Scientist: What is the target, and what are we starting from? I have it as the C-terminal domain of a NifU-type protein from Bacillota, a family that helps assemble iron-sulfur clusters. The binder is an antibody Fv, with residues counted straight along each chain.

Target sequence: MSTATRAEIEGVLDTYVRPSLASHQGNVVVVDYTDKVLRIRLTGKCSGCPSAQLTTEELISATIKEHIPEIEDVILVSGVSDELIAQAKAILQNGHL

Starting VH and VL: VH: QVQLVQSGAEVKKPGSSVKVSCKASGGTFSISAVSWVRQAPGQGLEWMGWIIANYGTTNYAQKFQGRVIITADESSNTAYMELNSLKSEDTAVYYCAKAMDPDDDNPILGFLQAFDIWGQGTMVTVSS VL: DIVLTQTPLSLPVSLGDQASISCRSSQSISKRIASLLFHWYLQKPGQSPKLLIYKASNRASGVPDRFSGSGSGTDFTLKISRVEAEDLGVYFCSQVSLTGTTTFGAGTKLELK

Computed backbone of the complex, before any changes:
Amino acid sequence: MSTATRAEIEGVLDTYVRPSLASHQGNVVVVDYTDKVLRIRLTGKCSGCPSAQLTTEELISATIKEHIPEIEDVILVSGVSDELIAQAKAILQNGHL
Amino acid sequence: QVQLVQSGAEVKKPGSSVKVSCKASGGTFSISAVSWVRQAPGQGLEWMGWIIANYGTTNYAQKFQGRVIITADESSNTAYMELNSLKSEDTAVYYCAKAMDPDDDNPILGFLQAFDIWGQGTMVTVSS
Amino acid sequence: DIVLTQTPLSLPVSLGDQASISCRSSQSISKRIASLLFHWYLQKPGQSPKLLIYKASNRASGVPDRFSGSGSGTDFTLKISRVEAEDLGVYFCSQVSLTGTTTFGAGTKLELK
């Protein structure tokens, strides 16, 4: 068992996520990966609908975790405050049960 | 509006290879995956793999890994499936199928979409 | 790999009957994601398959409203409220894995008694 590397995460993004985003003039960047929590940000032009964005986040998170099972959580960071990020993380930890 | 037109039927000997083409007309493959699906006579559907044409990214079913090569030429709107080391059990109709374009509900992961446009199929017969 | 168990494999009907086809998936993922990855296709005699229902419950373009899909999690159902002659053929369920592989059910042949 090994700790996921930045290169491994980028490889999964390049294969399974970025091709779809690029044709919508969008991309994804890795913000950080600490304590088995991957933080990413969608960049460029992507769906602006909140419901479409939530579905997109769930599919991206599930796809990444399927390929790199040691990642426990994937959090989309979109320029919201650190307090909102902390609240989202708390909700996800409570939802594990 | 988009149509997928495949190359004609082929008869092959065991051990040879076949390359089937799939041309999009009335549109492009876009960001959606193009899959290849085969159907042996009287049997069900078997997925072989996909390509995302604008990136060249491929994914193959484990059964065909090492024997199948899926490619695309964006300039001609054509995808190709090559199956090597043919056996009699490879006798089937081979379909190309295009995944749905992204929509508001699932805009990002084209390889996860349903196949909304299918080619007419190409019969490949492998016999001695 | 996903296993899709489709029942029945043969469904004899009279025109005007209701019909119901079930498909059970071995994939253990969230109910919402499972539905997004689950689809139904119809292959009429001598034709290519055609998309019928996508994302468990959405009718594809041109599909009559007598067709409905339902289900979540691992159990999915296709219903036809009044079977017409043009509905005869083989129905396949399908699901995509999160690794991007596609599985089809074995098919249900809808045929006249």
């Amino acid at each position: 068992m090994s700790t996921a590397t930045r290169a491994e995460i980028e490889g999964v993004l390049d294969t399974y996520v970025r091709p779809s985003l690029a044709s919508h003039q969008g991309n994804v960047v890795v913000v950080d990966y600490t304590d088995k929590v991957l933080r990413i940000r969608l960049t460029g032009k992507c769906s602006g609908c909140p419901s479409a964005q939530l579905t997109t986040e769930e599919l991206i998170s599930a796809t990444i975790k399927e390929h790199i099972p040691e990642i426990e959580d994937v959090i989309l960071v979109s320029g919201v405050s650190d307090e909102l990020i902390a609240q989202a993380k708390a909700i996800l930890q409570n939802g594990h049960l | 509006q988009v149509q997928l037109v495949q190359s004609g039927a082929e008869v092959k000997k065991p051990g040879s290879s076949v390359k089937v083409s799939c041309k999009a007309s009335g549109g492009t493959f876009s960001i959606s995956a193009v899959s290849w699906v085969r159907q042996a006579p009287g049997q069900g559907l078997e997925w072989m793999g996909w390509i995302i044409a604008n990136y060249g990214t491929t994914n193959y079913a484990q059964k065909f890994q090492g024997r199948v090569i899926i490619t695309a030429d964006e300039s001609s709107n054509t995808a190709y499936m090559e199956l090597n080391s043919l056996k009699s059990e490879d006798t089937a109709v081979y379909y190309c199928a295009k995944a749905m374009d992204p929509d508001d509900d699932n805009p990002i992961l084209g390889f996860l979409q349903a196949f909304d446009i299918w080619g007419q199929g190409t019969m490949v017969t492998v016999s001695s | 790999d996903i296993v899709l168990t489709q029942t029945p494999l043969s469904l004899p009907v009279s025109l005007g009957d209701q019909a119901s086809i079930s498909c059970r998936s071995s994939q253990s993922i969230s109910k919402r994601i499972a539905s997004l990855l689950f689809h139904w296709y119809l292959q009429k005699p001598g034709q290519s398959p055609k998309l019928l229902i996508y994302k468990a419950s959405n009718r594809a373009s041109g599909v009559p409203d007598r067709f409905s899909g339902s289900g979540s999690g691992t159990d999915f159902t296709l219903k036809i409220s009044r079977v017409e002659a043009e509905d005869l053929g083989v129905y396949f369920c399908s699901q995509v894995s999160l690794t991007g592989t596609t599985t089809f059910g074995a098919g249900t042949k809808l045929e006249l008694k």

Colleague: The site is a helical surface. Target Leu21, Leu59, Ile60 and Ala62 offer greasy patches, Tyr16 and Pro19 sit on one side, and Glu58 and Glu66 add negative charge. In the starting model, VH Tyr55 in CDR-H2 covers target Arg18, Pro19 and Ala22. CDR-H3 runs across the middle, with VH Ile108 against target Leu21, Thr56 and Ile60. VL Arg32 in CDR-L1 forms a salt bridge with target Glu58, while VL Leu98 in CDR-L3 rests on Ala62 and Glu66. The structures are computed, and so are the binding outcomes: they are predictions of interface quality that no experiment backs.

Scientist: Take VH Tyr55Phe + VH Asp104Asn + VH Leu109Phe, one mutation in CDR-H2 and two in CDR-H3. Is binding higher or lower?

Colleague: Lower, by prediction, so the parent sequence stays. Before the change, Tyr55 covers target Arg18, Pro19 and Ala22, Leu109 packs against Leu59 and Ile60, and Asp104 only grazes Ala52. The variant has no dependable modelled pose, so its new contacts can't be read. Perhaps the larger, flatter Phe109 suits the Leu109 pocket poorly, but three mutations move together and none can be singled out.

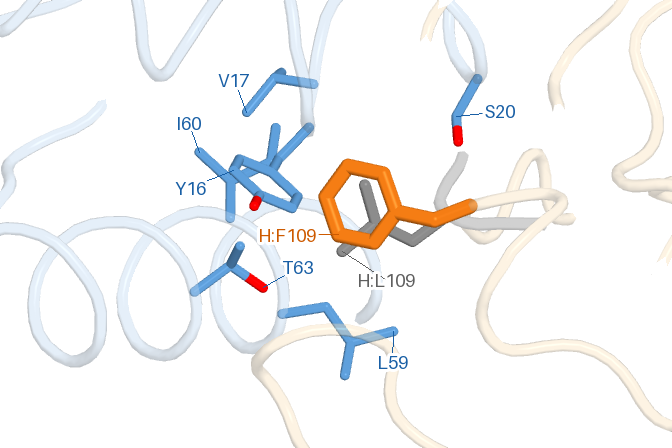
VH Leu109Phe, with the old side chain in gray, the new one in orange and target residues including Tyr16, Leu59 and Ile60 in blue. In every panel, a dashed line is a polar contact in that particular model; the text goes by what most predictions agree on, which may be fewer bonds.

Scientist: How does VH Tyr55Phe + VL Leu36Phe, the second mutation being in CDR-L1, alter the interaction?

Colleague: It is diminished in the prediction, and the parent sequence is kept. Tyr55 has the contacts just described, and VL Leu36 packs on target Leu59. Neither replacement settles into a trustworthy position. Tyr55Phe removes only a hydroxyl, so the lost polarity may matter, but the aromatic swap at VL 36 could equally be responsible.

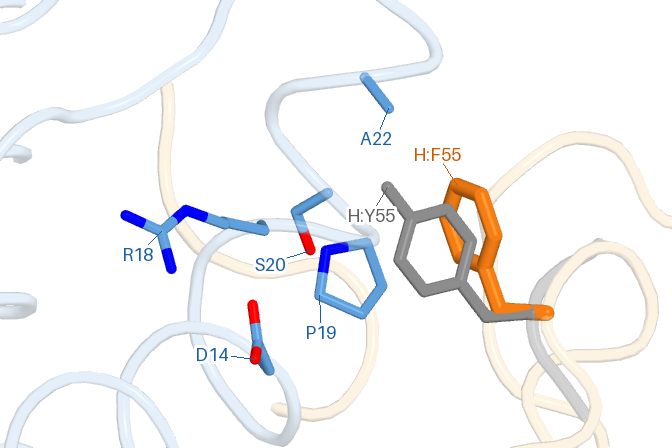
VH Tyr55Phe laid onto the earlier design's pose, near target Arg18, Pro19 and Ala22.

Scientist: Would VH Leu112Trp + VL Ile33Leu + VL Thr99Leu bind any differently from the parent? That touches CDR-H3, CDR-L1 and CDR-L3.

Colleague: Yes, more strongly, according to the model, and this variant becomes the parent sequence. VH Leu112 barely reaches target Leu59 and Thr63, whereas Trp112 packs firmly on Leu59. VL Leu33 keeps the old contacts with Glu58 and Leu59, and VL Leu99 stays on His67. Nearby, VH Pro107 gains packing on His24 and VL Arg32 on Leu54. The likely benefit is more nonpolar surface against a greasy patch, though the three mutations share the credit.

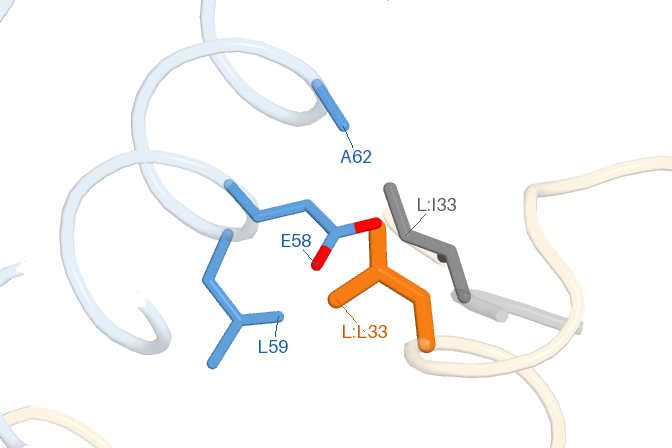
VL Ile33Leu beside target Glu58, Leu59 and Ala62.

Scientist: What would you anticipate from VH Asn106Gly + VH Gly110Pro + VL Arg32Tyr?

Colleague: A large predicted decline; the parent sequence is unchanged. VL Arg32 holds a salt bridge to target Glu58 and packs on Leu54 and Thr55. VH Gly110 gives a backbone hydrogen bond to Ser20, and VH Asn106 just brushes Thr55. The variant's pose is too uncertain to show what replaces them. Tyrosine has no positive charge to pair with Glu58, which plausibly hurts, but the CDR-H3 mutations may contribute too.

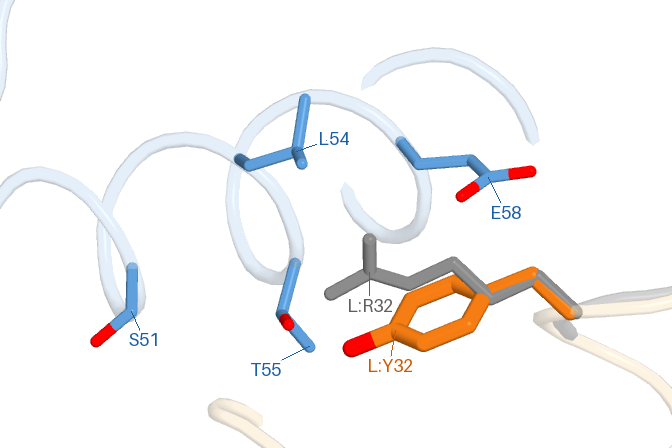
VL Arg32Tyr laid onto the earlier design's pose, with target Leu54, Thr55 and Glu58.

Scientist: Next, VH Gly110Leu + VL Ser30Thr + VL Leu33Phe. Higher or lower?

Colleague: Lower, as predicted, with the parent sequence retained. In the parent, VL Ser30 hydrogen-bonds to target Glu58, VL Leu33 packs on Glu58 and Leu59, and VH Gly110 makes its backbone bond to Ser20. None of the three new residues is placed reliably. All three are bulkier than what they replace, so crowding is a reasonable suspicion, but the model can't say where.

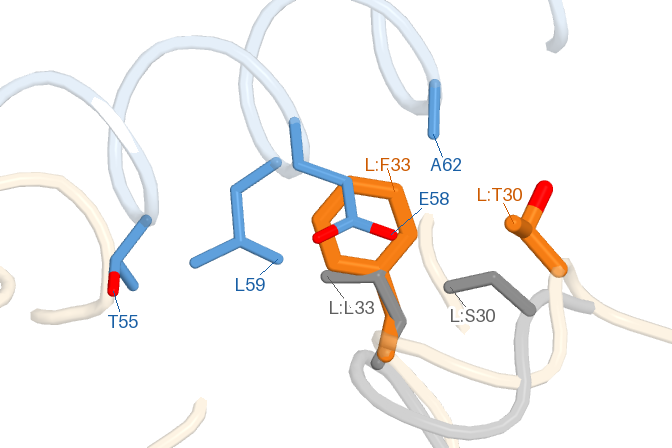
VL Leu33Phe and Ser30Thr laid onto the earlier design's pose, near target Thr55, Glu58 and Leu59.

Scientist: And VH Asn106Gly + VH Phe111Pro + VL Arg32Tyr? How does that alter the interaction?

Colleague: The interaction is greatly diminished in the prediction, so the parent sequence carries on. VH Phe111 packs on target Tyr16, and VL Arg32 again supplies the salt bridge to Glu58. The new arrangement can't be read with confidence. Loss of the positive charge facing Glu58 fits this result as it fits the earlier Arg32Tyr variant, yet both also carry Asn106Gly and a new proline in CDR-H3.

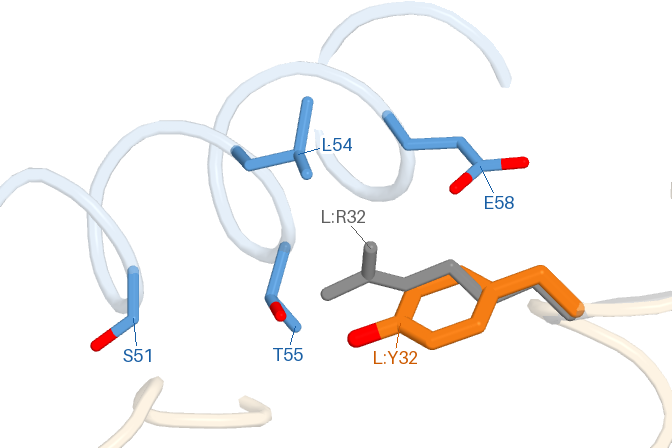
VL Arg32Tyr in this second combination, laid onto the earlier design's pose beside target Leu54, Thr55 and Glu58.

Scientist: Staying within CDR-H3, would VH Leu109Gln + VH Gly110Pro bind differently from the parent?

Colleague: Yes, much more weakly, the prediction says, and the parent sequence holds. Leu109 packs on target Leu59, and Gly110 provides the backbone bond to Ser20. The model gives no firm placement for either replacement. Glutamine is polar where leucine was greasy, a possible cost, and proline stiffens the loop; the pair can't be separated.

Scientist: Suppose Phe111Pro joins that same pair: VH Leu109Gln + VH Gly110Pro + VH Phe111Pro. What outcome then?

Colleague: An improvement, by prediction, and this is the new parent sequence. The loop swaps roles. Gln109's backbone now hydrogen-bonds to target Ser20, Pro110 takes over packing on Leu59, and Pro111 covers Pro19 and Ser20. VH Trp112 moves onto Tyr16, which Phe111 used to cover, and VH Pro102 gains Ser23. Some contacts go: Tyr55 with Ala22, Pro107 with Ala52, and Ile108's backbone bond to Ser20. Since the pair alone is predicted to do badly, Phe111Pro makes the difference in this setting, perhaps because two adjacent prolines hold the loop in a shape that suits the site.

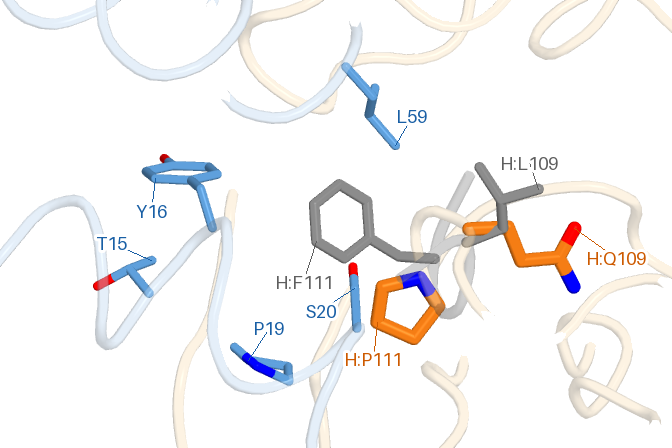
VH Phe111Pro and Leu109Gln against target Tyr16, Pro19, Ser20 and Leu59.

Scientist: What about VH Asn59Thr + VL Leu33Lys + VL Leu98Ser? Is binding higher or lower?

Colleague: Far lower in the prediction; the parent sequence remains. VL Leu33 packs on target Glu58 and Leu59, VL Leu98 on Ala62 and Glu66, and VH Asn59 in CDR-H2 only skims Tyr16. The variant's pose isn't dependable. Two greasy light-chain residues become polar or charged, which probably costs packing on the helix, though the shares are unknown.

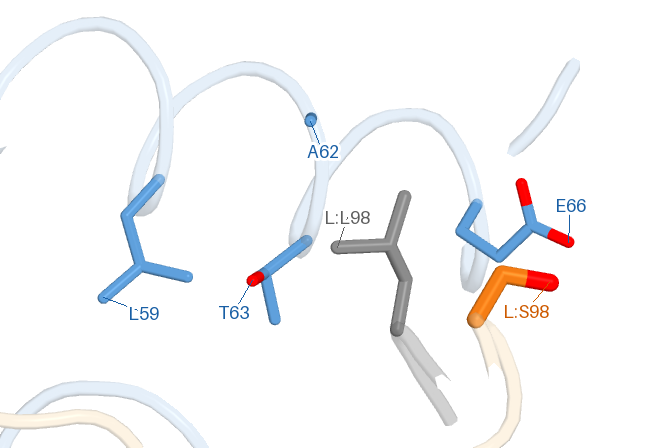
VL Leu98Ser laid onto the earlier design's pose, near target Ala62, Thr63 and Glu66.

Scientist: How does VH Tyr55Ala + VL Arg32His + VL Leu36Phe change the interaction?

Colleague: It is diminished, on the model's account, and the parent sequence stays. Here the contacts are readable. Ala55 loses Tyr55's hold on target Pro19. His32 still packs on Thr55 but loses both the packing and the salt bridge to Glu58, and Phe36 only grazes Leu59. VH Pro111 also lets go of Ser20. Alanine's small side chain and the missing salt bridge are both likely costs.

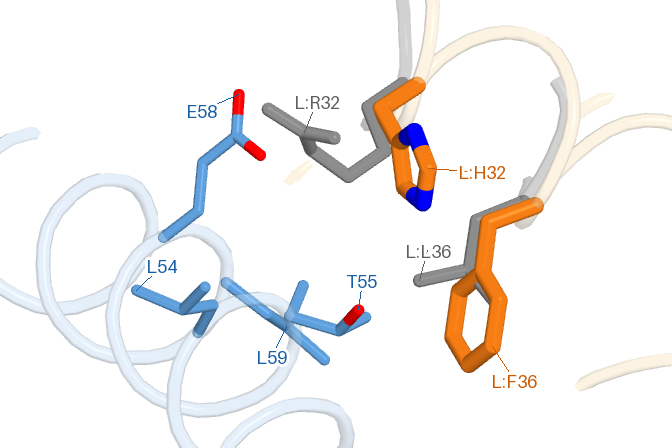
VL Arg32His and Leu36Phe around target Thr55, Glu58 and Leu59.

Scientist: VH Pro107Ala + VL Leu98Ile looks mild. Does it bind any differently from the parent?

Colleague: Yes, much more weakly, as modelled, so the parent sequence isn't replaced. Ala107 keeps the backbone hydrogen bond to target His24 but loses the packing there. Ile98 keeps both Ala62 and Glu66, and VH Tyr55 even gains Ala22. The smaller alanine may give up useful surface, but these contacts don't account for so large a drop.

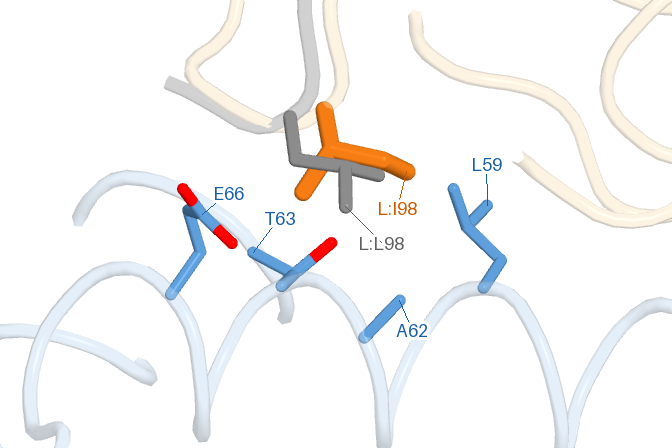
VL Leu98Ile beside target Ala62, Thr63 and Glu66.

Scientist: If CDR-L1 takes VL Ser30His + VL Arg32Asn + VL Leu33His, what do you anticipate?

Colleague: A steep decline, by prediction, with no change to the parent sequence. The parent has Ser30 hydrogen-bonded to target Glu58, Arg32 in a salt bridge with it, and Leu33 packed on Glu58 and Leu59. The replacements have no reliable modelled position. Asn32 is neutral and His33 more polar than leucine, so both charge pairing and greasy contact are probably weakened.

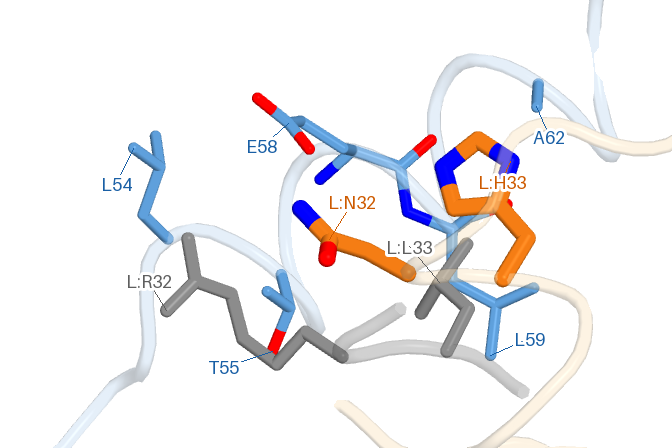
VL Leu33His and Arg32Asn near target Thr55, Glu58 and Leu59.

Scientist: Back to the heavy chain: VH Tyr55Leu + VH Asn106Gly. Higher or lower?

Colleague: Higher, the prediction says, and this variant becomes the parent sequence. Leu55 keeps the packing on target Pro19 without an aromatic ring. Asn106 only brushes His24, whereas Gly106 makes a backbone hydrogen bond to it. Asp103's backbone also bonds to His24, Ile108's to Thr56, and Pro107 regains Ala52. Glycine's flexibility may help CDR-H3 settle, but the two mutations aren't tested apart.

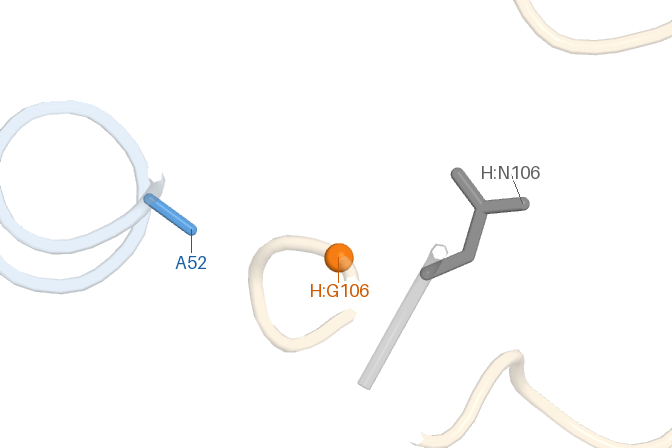
VH Asn106Gly, with target Ala52.

Scientist: How does VL Ser30Asn + VL Arg32Gly + VL Leu36Phe affect the interaction?

Colleague: It is diminished in the model, and the parent sequence is kept. Asn30 merely approaches target Glu58 in place of Ser30's hydrogen bond, and Gly32 has no steady contact where Arg32 had its salt bridge. Phe36 does pack on Thr55, and VH Pro102 gains His24. However, VH Ile108 loses Leu59, Ile60 and its backbone bond to Thr56. Removing the charged side chain opposite Glu58 is a likely cost, within a mixed set.

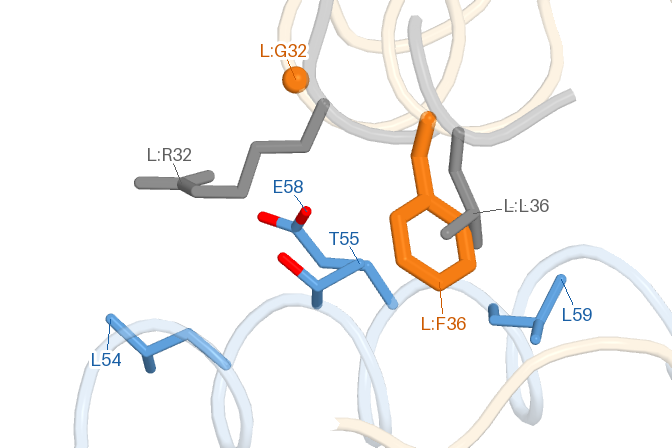
VL Arg32Gly and Leu36Phe, with target Leu54, Thr55, Glu58 and Leu59.

Scientist: Would VL Leu33Met + VL Leu36Tyr + VL Leu99Lys leave binding any different?

Colleague: Yes, weaker, by prediction; the parent sequence stands. Met33 still packs on target Glu58 and Leu59, Tyr36 packs on Thr55 but drops its light touch on Leu59, and Lys99 stays on Glu66 and His67. The contacts are nearly all preserved, so they don't explain the decline. Even a lysine beside Glu66 brings no predicted gain in this combination.

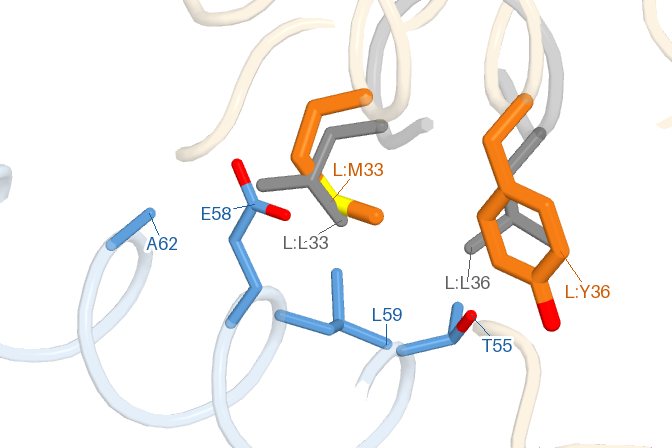
VL Leu33Met and Leu36Tyr near target Thr55, Glu58 and Leu59.

Scientist: And VH Pro110Val + VL Arg32His? What would you expect?

Colleague: A large decline in predicted binding, leaving the parent sequence in place. Val110 still packs on target Leu59, but His32 only skims Thr55 and Glu58, without the salt bridge. CDR-H3 loses the Gly106 bond to His24, the Ile108 bond to Thr56 and Pro107's packing on Ala52, while Pro102 gains His24. Histidine is usually mostly uncharged, so a weaker pull on Glu58 is plausible; Pro110Val may be what disturbs the loop.

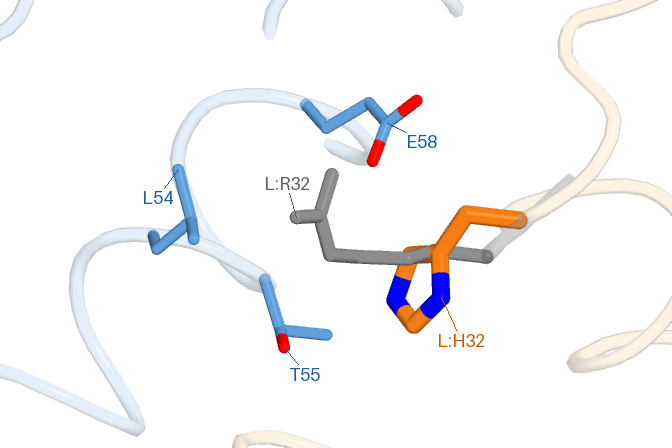
VL Arg32His beside target Leu54, Thr55 and Glu58.

Scientist: Try larger side chains on the heavy chain: VH Asn59Tyr + VH Pro102Phe + VL Leu98Ile. Higher or lower?

Colleague: Much lower, as predicted, and the parent sequence is unchanged. Pro102 packs on target Ser23, Asn59 lies lightly against Tyr16, and VL Leu98 covers Ala62 and Glu66 with a backbone hydrogen bond to His67. The variant can't be placed with confidence. Two added aromatic rings may be too bulky here, but that is only a guess.

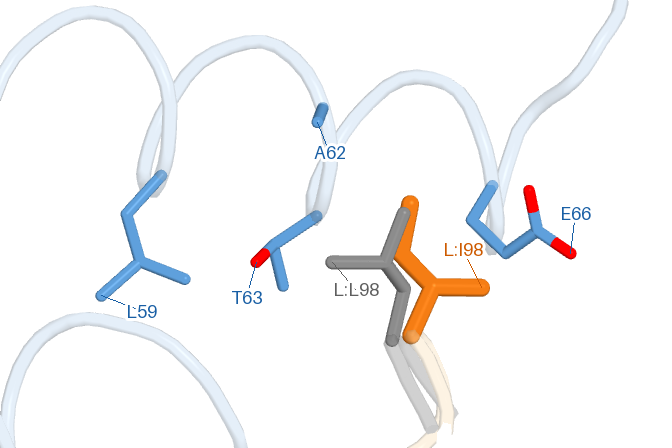
VL Leu98Ile laid onto the earlier design's pose, with target Ala62, Thr63 and Glu66.

Scientist: How does VH Leu55Met + VH Asp103Tyr + VH Trp112Met alter the interaction?

Colleague: It is strongly diminished in the prediction, so the parent sequence survives. Met55 still packs on target Pro19 and Met112 on Tyr16. Tyr103, though, only grazes Ser23 and His24, without Asp103's backbone bond. Ile108 trades Leu59 and Ile60 for Cys46, and VH Trp50 gains Tyr16. Losing that central greasy packing probably matters, though which mutation causes the shift is unclear.

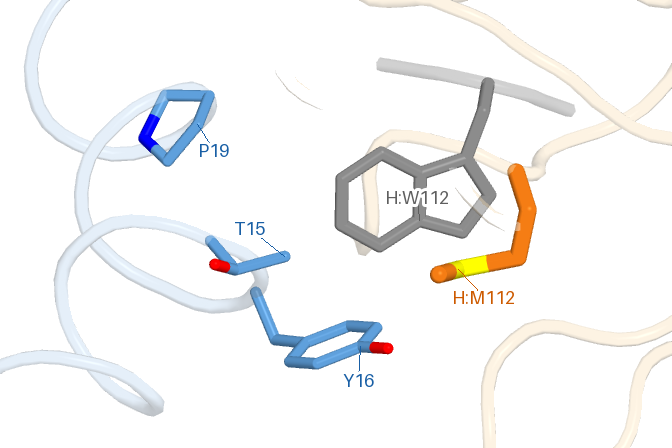
VH Trp112Met, with target Thr15, Tyr16 and Pro19.

Scientist: Which sequence comes out best, then?

Colleague: The parent sequence set by VH Tyr55Leu + VH Asn106Gly, which also carries the two earlier sets of accepted mutations. It is predicted to be far better than the start, with a confident modelled interface.

Final VH and VL: VH: QVQLVQSGAEVKKPGSSVKVSCKASGGTFSISAVSWVRQAPGQGLEWMGWIIANLGTTNYAQKFQGRVIITADESSNTAYMELNSLKSEDTAVYYCAKAMDPDDDGPIQPPWQAFDIWGQGTMVTVSS VL: DIVLTQTPLSLPVSLGDQASISCRSSQSISKRLASLLFHWYLQKPGQSPKLLIYKASNRASGVPDRFSGSGSGTDFTLKISRVEAEDLGVYFCSQVSLLGTTTFGAGTKLELK

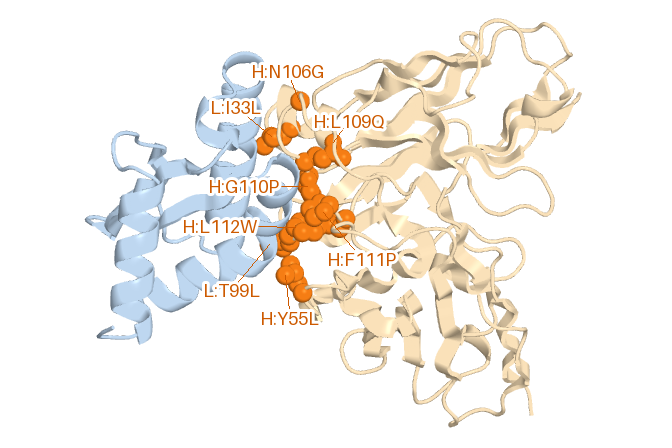
The whole final complex, with the target in pale blue, the binder in pale orange and the side chains that differ from the start as orange spheres.

Scientist: So what does this target want from a binder?

Colleague: The predictions favor a greasy, well-shaped CDR-H3 flanked by a charged, close-fitting light chain. VH Ile108 is the central anchor, reaching target Leu21, Thr56, Leu59 and Ile60; it is never mutated, but two weaker variants lose part of that packing. Around it, the favored loop has Gly106, Gln109, Pro110, Pro111 and Trp112. Judge those as a set: Leu109Gln + Gly110Pro is predicted to fail without Phe111Pro, and Asn106Gly appears in both poor and good combinations.

At VH 55, leucine on target Pro19 is the favored choice; phenylalanine, alanine and methionine appear only in weaker combinations.

On the light chain, keep Arg32 facing target Glu58. Tyrosine, histidine, asparagine and glycine there all come with predicted losses, though always alongside other mutations. Keep the small Ser30 next to it, and leucine at 33, 36 and 98; no replacement tried for those leucines is in an improved variant. Leucine at 99 is favored over the lysine tried there, with less certainty about why.

What to avoid is giving up the positive charge near Glu58, putting polar groups where VL Leu33 and Leu98 meet the helix, or changing one part of CDR-H3 without checking the rest. And kept contacts are no guarantee: several variants hold most of theirs and are still predicted to bind more weakly.